# Shaping a nanobody interface on a BrnT family toxin

## The starting design and its footprint

The starting design is a 123-residue nanobody (VHH) that sits against the β-strands of a bacterial BrnT family toxin and reaches across to a helix near the toxin's C-terminus. Every structure and every effect on binding described here is a computational prediction, not a measurement.

Target sequence: MRITFDPTKRDKTLSERGLDFDDAALIFAGVTLEVEDTRKDYDEMRVICYGLLEGRMIVVGYTPRGADRHVFSMRKANEREQKRIAPLLKV

Starting nanobody sequence: EVQLLESGGGEVQPGGSLRLSCAASGFTLSSYYMSWYRQAPGKQREWVSTIYLDGPTYYAESVKGRFTISRDNAKNTLYLQMSSLRAEDTAVYYCAKGRKGVASNNPNLPEYWGQGTLVTVKP

Co-folded model of the target and the binder:
């Protein structure tokens, strides 16, 4: 599976949050829970992916494009998300 | 009532091919992320593949390039085309339906499962 992204967004997120979009591949390779983002009528389908990177819950926003995933966002899950989602990521 | 009925399993030689089918009733298959899982004797059920609503497909690394998930919306049926089969592919294969809008590779999350179809790859 291939990851794509806007290099400017990747550099900004890495600088401001310490999260590298390239690491989304590690998150996707692990246990994940994904939901569609229906908060707005987006031009493309947007997916919110919850997964783990080095034991931390990370939230990845991406748009499916064929077999590829175009990542546009990465952030740490907040406390409410961690409480709600952590049980659903345990196998 | 939601029902998932797998078929197409059987015995096959290494390197062979099989096509599994999962007939769905009680819901519109194309409105959900649909998945295949498998369970080998003595092992935990593991994710194999998922087809997304818009058609993107994803696969476990162990089957990537050998298996193809697809669906026929008119027949409300999910498929798994398996090729280049190996002994380690021997398992019961399950069709799985999750909640609307939710995709996961966690075997604990699907709401509904079929009864499974056995695939045996002879040594």
């Amino acid at each position: 599976m291939r990851i794509t992204f806007d290099p400017t967004k990747r550099d900004k997120t890495l600088s401001e949050r310490g999260l590298d979009f390239d690491d989304a591949a590690l998150i996707f390779a692990g246990v994940t829970l994904e939901v569609e983002d229906t908060r707005k009528d987006y031009d493309e389908m947007r997916v919110i992916c919850y997964g783990l990177l080095e034991g931390r819950m990370i939230v990845v926003g991406y748009t499916p494009r064929g077999a590829d995933r175009h990542v546009f966002s990465m952030r740490k899950a907040n406390e409410r998300e961690q409480k709600r989602i952590a049980p659903l990521l345990k196998v | 009532e939601v029902q998932l009925l797998e078929s197409g399993g059987g015995e096959v030689q290494p390197g062979g091919s099989l096509r599994l089918s999962c007939a769905a009733s009680g819901f519109t298959l194309s409105s959900y992320y649909m998945s295949w899982y498998r369970q080998a004797p003595g092992k935990q059920r593991e994710w194999v593949s998922t087809i997304y609503l818009d058609g993107p497909t994803y696969y476990a690394e162990s089957v990537k390039g050998r298996f193809t998930i697809s669906r026929d919306n008119a027949k409300n049926t999910l498929y798994l085309q398996m090729s280049s089969l190996r002994a380690e592919d021997t398992a019961v294969y399950y069709c799985a339906k999750g909640r609307k809008g939710v995709a996961s590779n966690n075997p604990n999350l699907p709401e509904y499962w079929g009864q499974g179809t056995l695939v045996t790859v002879k040594p």

Residues are numbered sequentially along each chain, without an antibody numbering scheme. The binder's CDR3 runs alongside a target strand, where Gly101 and Ala103 form main-chain hydrogen bonds with target Glu36 and Glu34, and Val102 rests against target Leu33. Further along the loop, Ser104, Asn105 and Asn106 hydrogen-bond to the target's backbone, while Leu109 lies against target Leu33 and Leu88. CDR1 contributes Tyr33, and CDR2 contributes Tyr52, Pro56 and Tyr58. This design is the first lead, and each mutant is built on the current lead and compared with it.

## The CDR1 and CDR2 positions facing target Glu36

Tyr33Arg is predicted to diminish binding sharply. In the current lead, this CDR1 tyrosine hydrogen-bonds to target Glu36 and lies against target Met45. Arginine might seem a natural partner for a glutamate, but the mutant cannot be placed reliably on the target. A flexible, charged chain is probably a poor substitute for a rigid ring that serves a polar and a nonpolar neighbour at once.

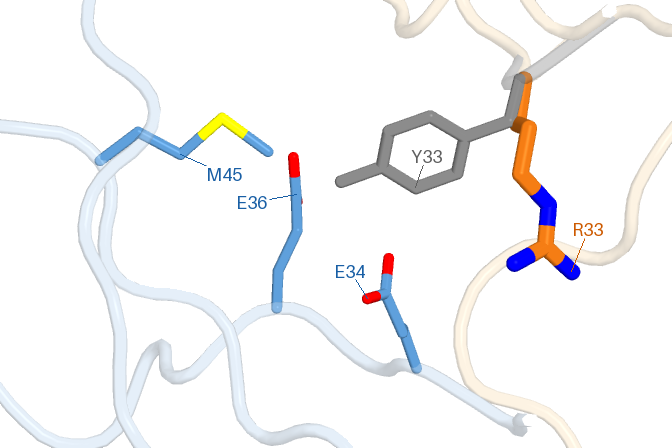
Tyr33Arg overlaid on the lead's pose near target Glu34, Glu36 and Met45, with the old side chain in gray, the new one in orange and target residues in blue. Dashes in these pictures mark polar contacts in a single prediction; the text follows the consensus of the predictions, so the two can differ.

The CDR2 edit Leu53Tyr is expected to hurt. The leucine only grazes target Glu36, and the tyrosine's position is uncertain, so the contacts do not explain the loss. The larger ring may simply be hard to accommodate.

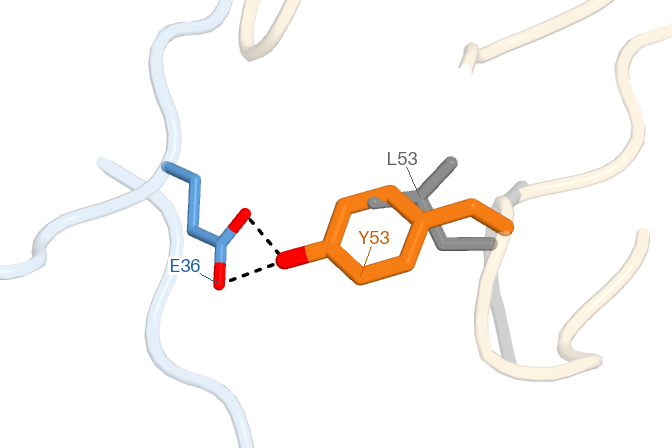
Leu53Tyr beside target Glu36.

## The hydrogen-bonding residues of CDR3 and CDR2

With Asn106Met, the modelled interface deteriorates severely. The binder's asparagine rests on target Val31 and hydrogen-bonds to the backbone of target Leu88 and Lys90, where the helix ends. The mutant has no dependable pose. Methionine offers nonpolar surface but no amide, which suggests that polar contact with this backbone matters more than added hydrophobicity.

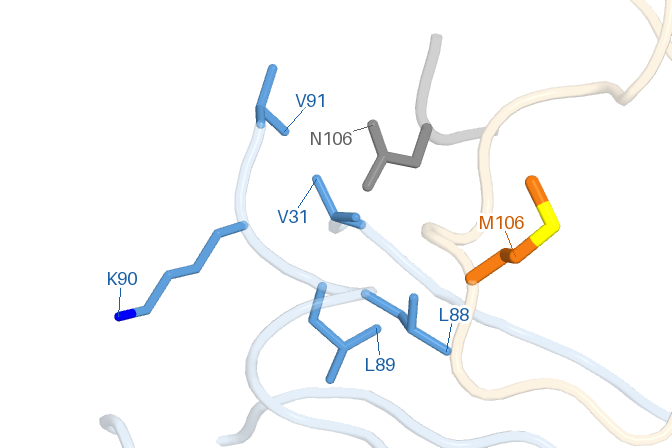
Asn106Met superimposed on the lead's pose, with target Val31 and Leu88 through Val91.

Asp54Trp/Ser104Arg is expected to hurt badly. In CDR2, Asp54 just brushes target Met45, while in CDR3, Ser104 hydrogen-bonds to the backbone of target Thr32. Both replacements are much larger, and neither can be located with confidence. Crowding is a plausible cause, although the loss cannot be assigned to either edit.

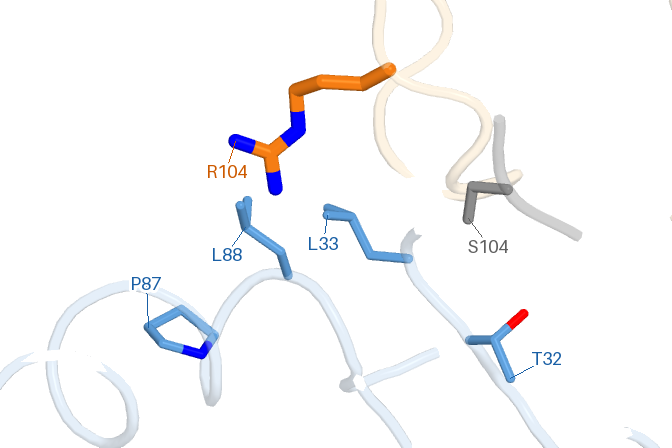
Ser104Arg laid onto the lead's pose near target Thr32, Leu33, Pro87 and Leu88.

A large drop in predicted binding follows Tyr52Asn. The CDR2 tyrosine hydrogen-bonds to target Glu34, and no trustworthy arrangement emerges without it. Asparagine can also form hydrogen bonds, but it is probably too short to span the same gap, and it lacks the ring's broad surface.

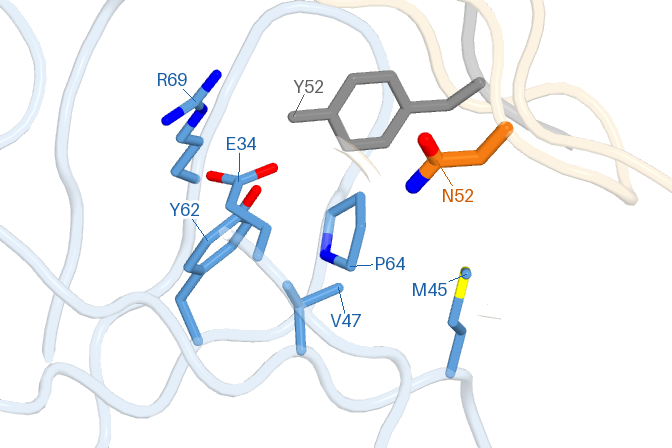
Tyr52Asn among target Glu34, Met45, Val47, Tyr62, Pro64 and Arg69.

Ala103Phe, in CDR3, is predicted to diminish binding. The alanine pairs with target Glu34 through main-chain atoms, which phenylalanine retains in principle, but the mutant's pose is unresolved. A bulky ring may interfere with the close approach that backbone pairing requires.

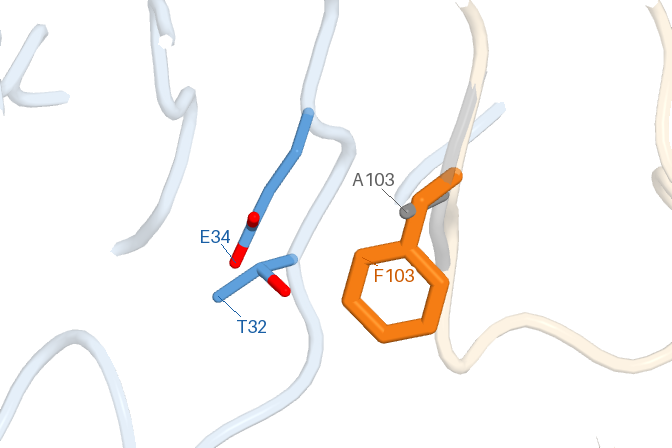
Ala103Phe next to target Thr32 and Glu34.

The modelled interface deteriorates greatly with Tyr52Asn/Asp54Glu. This mutant removes the tyrosine that bonds to target Glu34 and lengthens the acidic side chain near target Met45, leaving no reliable picture of the new contacts. Tyr52Asn is already very damaging alone, so the result shows only that glutamate at binder position 54 does not rescue it.

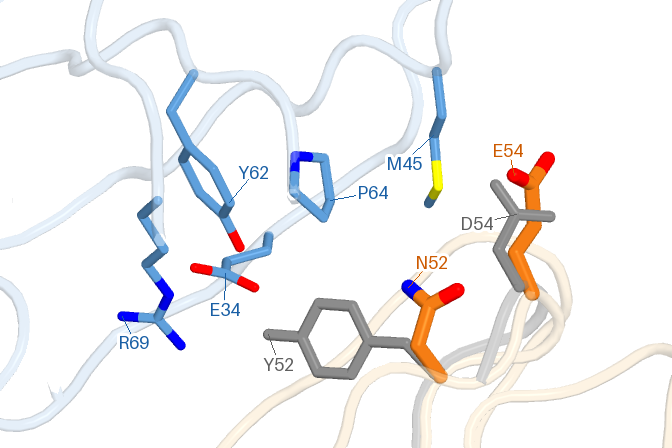
Tyr52Asn/Asp54Glu overlaid on the lead's pose, with target Glu34, Met45, Tyr62, Pro64 and Arg69.

Tyr52Leu/Pro107Asn is also predicted to diminish binding steeply, and its placement is uncertain. Leucine keeps some hydrophobic bulk but has no hydroxyl to offer target Glu34. The binder's Pro107 only skims target Val91, though its ring may help to restrain CDR3. Either edit, or both, could be responsible.

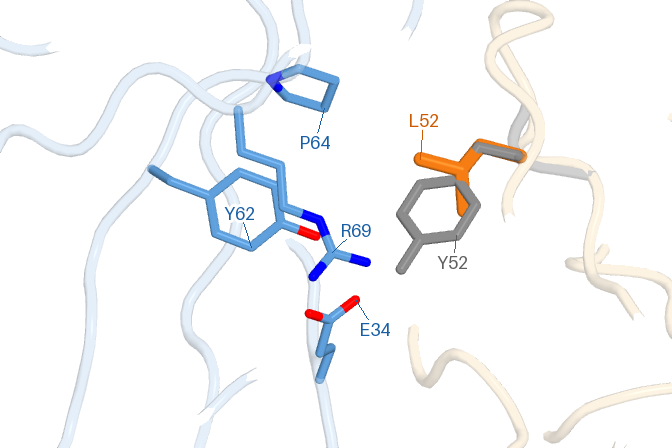
Tyr52Leu set onto the lead's pose beside target Glu34, Tyr62, Pro64 and Arg69.

## The target's loops and strand ends

Tyr58Glu is expected to hurt. The CDR2 tyrosine lies against target Arg69, and although a glutamate could in principle form a salt bridge there, the model gives no firm pose to support one. The likelier reading is that this site values the flat surface of a ring above a complementary charge.

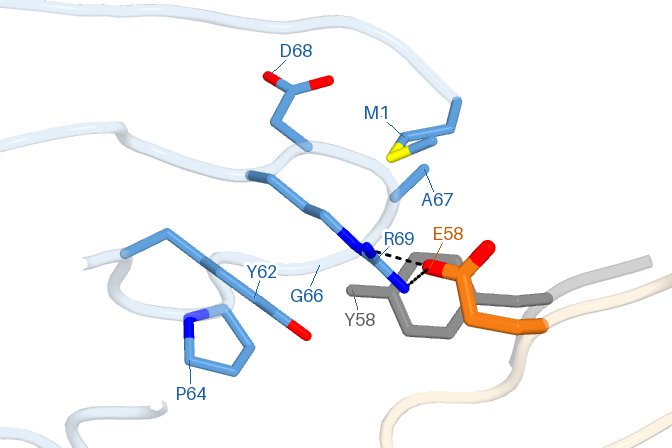
Tyr58Glu with target Met1, Tyr62, Pro64 and Gly66 through Arg69.

Predicted binding falls heavily with Asn105Lys. This CDR3 asparagine hydrogen-bonds to the backbone of target Gly30 and Thr32, in the loop leading into the paired strand. The lysine's contacts cannot be determined. An amide both donates and accepts hydrogen bonds at short reach, an arrangement that a long, donor-only side chain probably cannot reproduce.

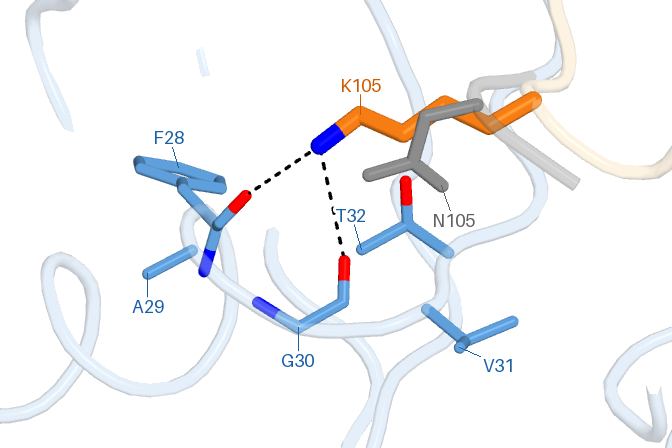
Asn105Lys alongside target Phe28 through Thr32.

Pro56Ser/Tyr58Phe is predicted to boost binding strongly. Before these CDR2 edits, Pro56 rests on target Pro64 and Tyr58 on target Arg69. Afterwards, Ser56 makes only glancing contact with target Pro64 and Gly66, while Phe58 lies against both Pro64 and Arg69 of the target. Removing the proline may let the loop adjust, and removing the hydroxyl may let the ring settle closer, but neither edit is tested alone. Both are carried forward, and this mutant replaces the starting design as the current lead.

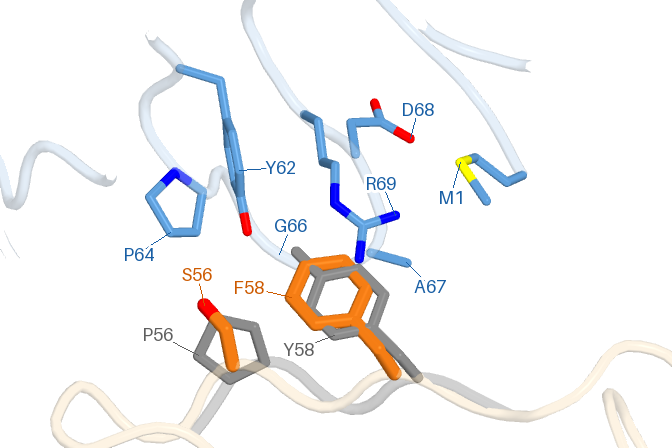
Pro56Ser/Tyr58Phe with target Met1, Tyr62, Pro64 and Gly66 through Arg69.

## Along the target segment from Gly30 to Glu36

On the new lead, Ala103Gly makes the modelled interface deteriorate markedly. Glycine has the main-chain atoms with which alanine bonds to target Glu34, yet the mutant lacks a well-defined pose. Losing the methyl group probably makes this stretch of CDR3 more flexible and less inclined to hold an extended shape.

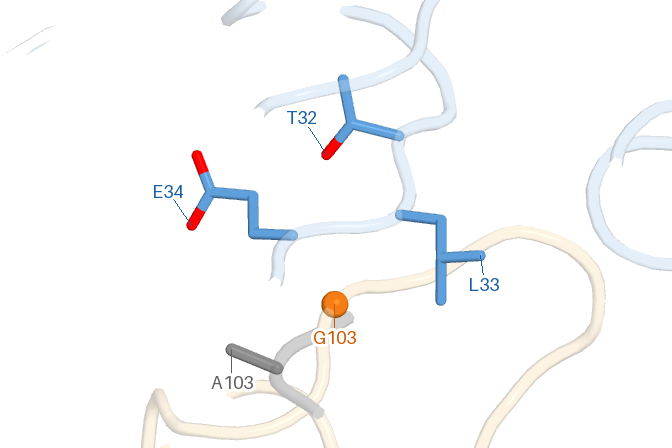
Ala103Gly opposite target Thr32, Leu33 and Glu34.

Ser104Asp is expected to hurt a great deal. The binder's serine hydrogen-bonds to the backbone of target Thr32, whereas the aspartate cannot be positioned with any certainty. Unlike a hydroxyl, a carboxylate cannot donate a hydrogen bond, and its charge may be costly to bury against the target's main chain.

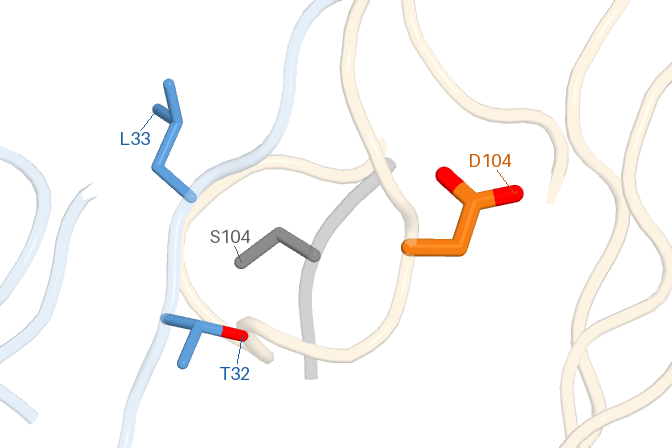
Ser104Asp superimposed on the lead's pose near target Thr32 and Leu33.

At the next binder position, Asn105Glu is predicted to diminish binding severely. It removes the amide that faces the backbone of target Gly30 and Thr32, and no credible replacement contacts emerge. Since lysine and glutamate both fare poorly, the site seems to need a compact, neutral polar group more than a charge of either sign.

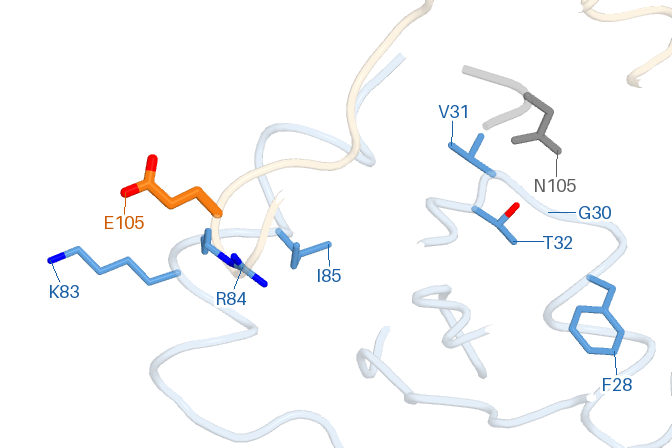
Asn105Glu overlaid on the lead's pose, with target Phe28, Gly30 through Thr32 and Lys83 through Ile85.

With Ser104Tyr/Leu109Lys, the modelled interface deteriorates sharply. A large ring replaces the small serine that bonds to target Thr32, and a charged chain replaces the leucine that, in the current lead, leans on target Leu88. The resulting pose is unreliable. Crowding and lost hydrophobic contact are both plausible, and this mutant does not separate them.

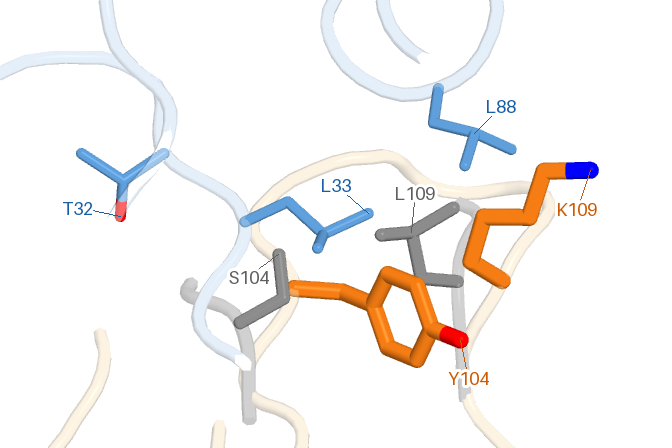
Ser104Tyr/Leu109Lys near target Thr32, Leu33 and Leu88.

Tyr33Arg, now made on the lead carrying Ser56 and Phe58, is again expected to hurt badly. The binder's tyrosine still engages target Glu36 and Met45, and the arginine mutant again has no clear placement. The preference for tyrosine over arginine thus holds with either version of CDR2.

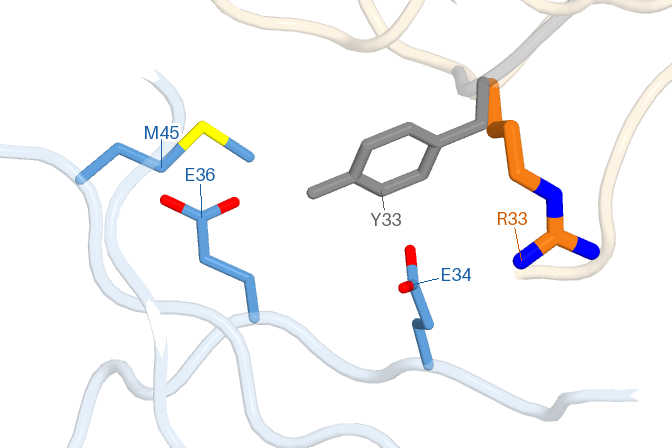
Tyr33Arg laid onto the current lead's pose beside target Glu34, Glu36 and Met45.

Ala103Thr gives a large boost in predicted binding. Threonine keeps alanine's main-chain hydrogen bond to target Glu34 and also nestles against that residue, while elsewhere the binder's Phe58 gains contact with target Ala67. As a β-branched residue, threonine favors extended backbone conformations. It may therefore supply support that glycine lacks and surface that alanine lacks, without the bulk of phenylalanine. The edit joins the current lead.

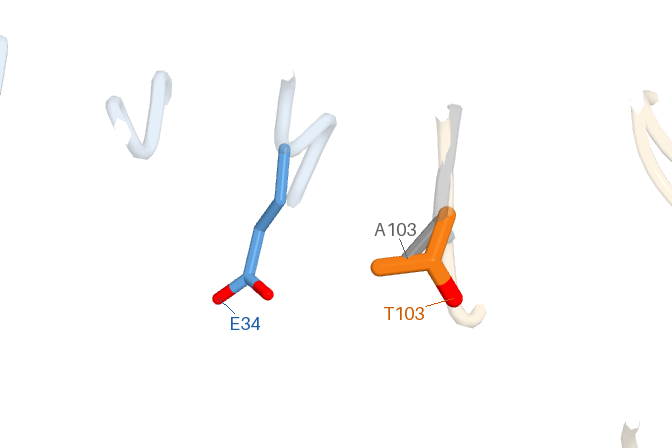
Ala103Thr against target Glu34.

## The CDR2 turn beside target Met45 and Pro64

The modelled interface improves with Asp54Asn. In the current lead, the binder's aspartate lies against target Met45. Asparagine preserves that contact and adds a hydrogen bond to the backbone of target Pro64. The binder's nearby Ser56 now also bonds to that backbone and sits closely against the proline. A likely explanation is that the amide provides a donor where the similarly sized carboxylate has none. This edit is kept.

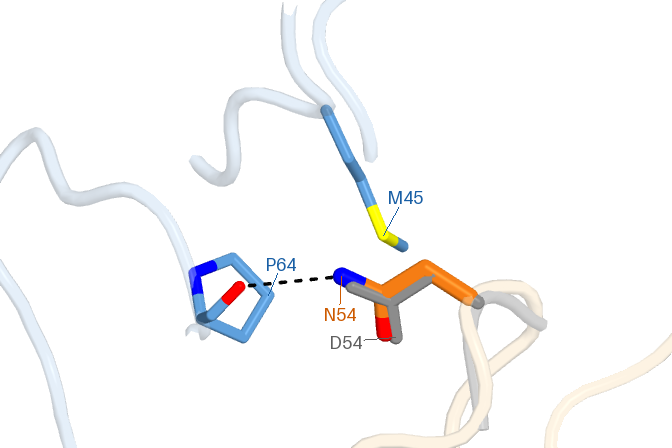
Asp54Asn with target Met45 and Pro64.

## The assembled interface

The best design of the series carries Asp54Asn/Pro56Ser/Tyr58Phe/Ala103Thr and is predicted to bind far better than the starting design.

Final nanobody sequence: EVQLLESGGGEVQPGGSLRLSCAASGFTLSSYYMSWYRQAPGKQREWVSTIYLNGSTFYAESVKGRFTISRDNAKNTLYLQMSSLRAEDTAVYYCAKGRKGVTSNNPNLPEYWGQGTLVTVKP

Its interface is modelled with confidence. In CDR2, Tyr52, Asn54, Ser56 and Phe58 gather around target Pro64. The binder's Tyr52 hydrogen-bonds to target Tyr62 as well as Glu34, its Ser56 and Thr57 bond to the backbone of target Gly66, and its Phe58 extends over target Ala67, Asp68 and Arg69. CDR3 retains its strand pairing, with Pro107 and Leu109 resting on target Val91 and Leu88.

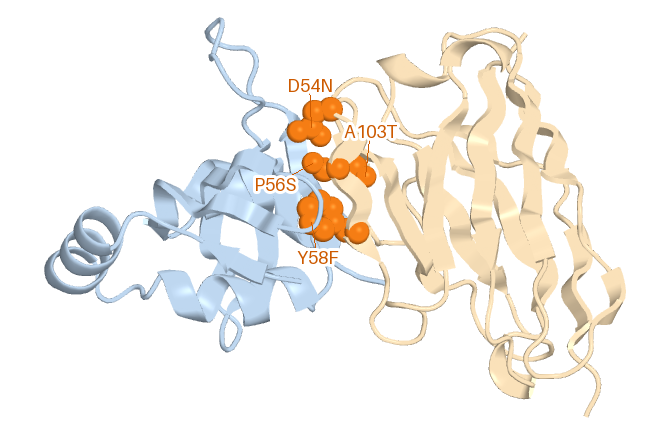
The whole final complex, with the target in pale blue, the binder in pale orange and the side chains that differ from the start as orange spheres.

Taken together, the predictions favor a binder that satisfies this target's exposed backbone with compact, neutral polar residues. In CDR3, positions 101 and 103 pair with the strand bearing target Glu36 and Glu34, and threonine is preferred at 103 over alanine, glycine and phenylalanine. A small hydroxyl at binder position 104 and amides at 105 and 106 suit the neighbouring loop and helix end. The nonpolar Leu109 of the binder appears to suit target Leu88, although it is never varied alone.

In CDR1 and CDR2, the predictions favor tyrosines at 33 and 52 to meet target Glu36 and Glu34, an amide at 54 to reach the backbone of target Pro64, and serine at 56 combined with phenylalanine at 58. They disfavor large rings at binder positions 53 and 103, glycine at 103, and methionine in place of the amide at 106. They also consistently disfavor the charged replacements tried at binder positions 33, 58, 104 and 105, even where an opposite charge on the target lies close by.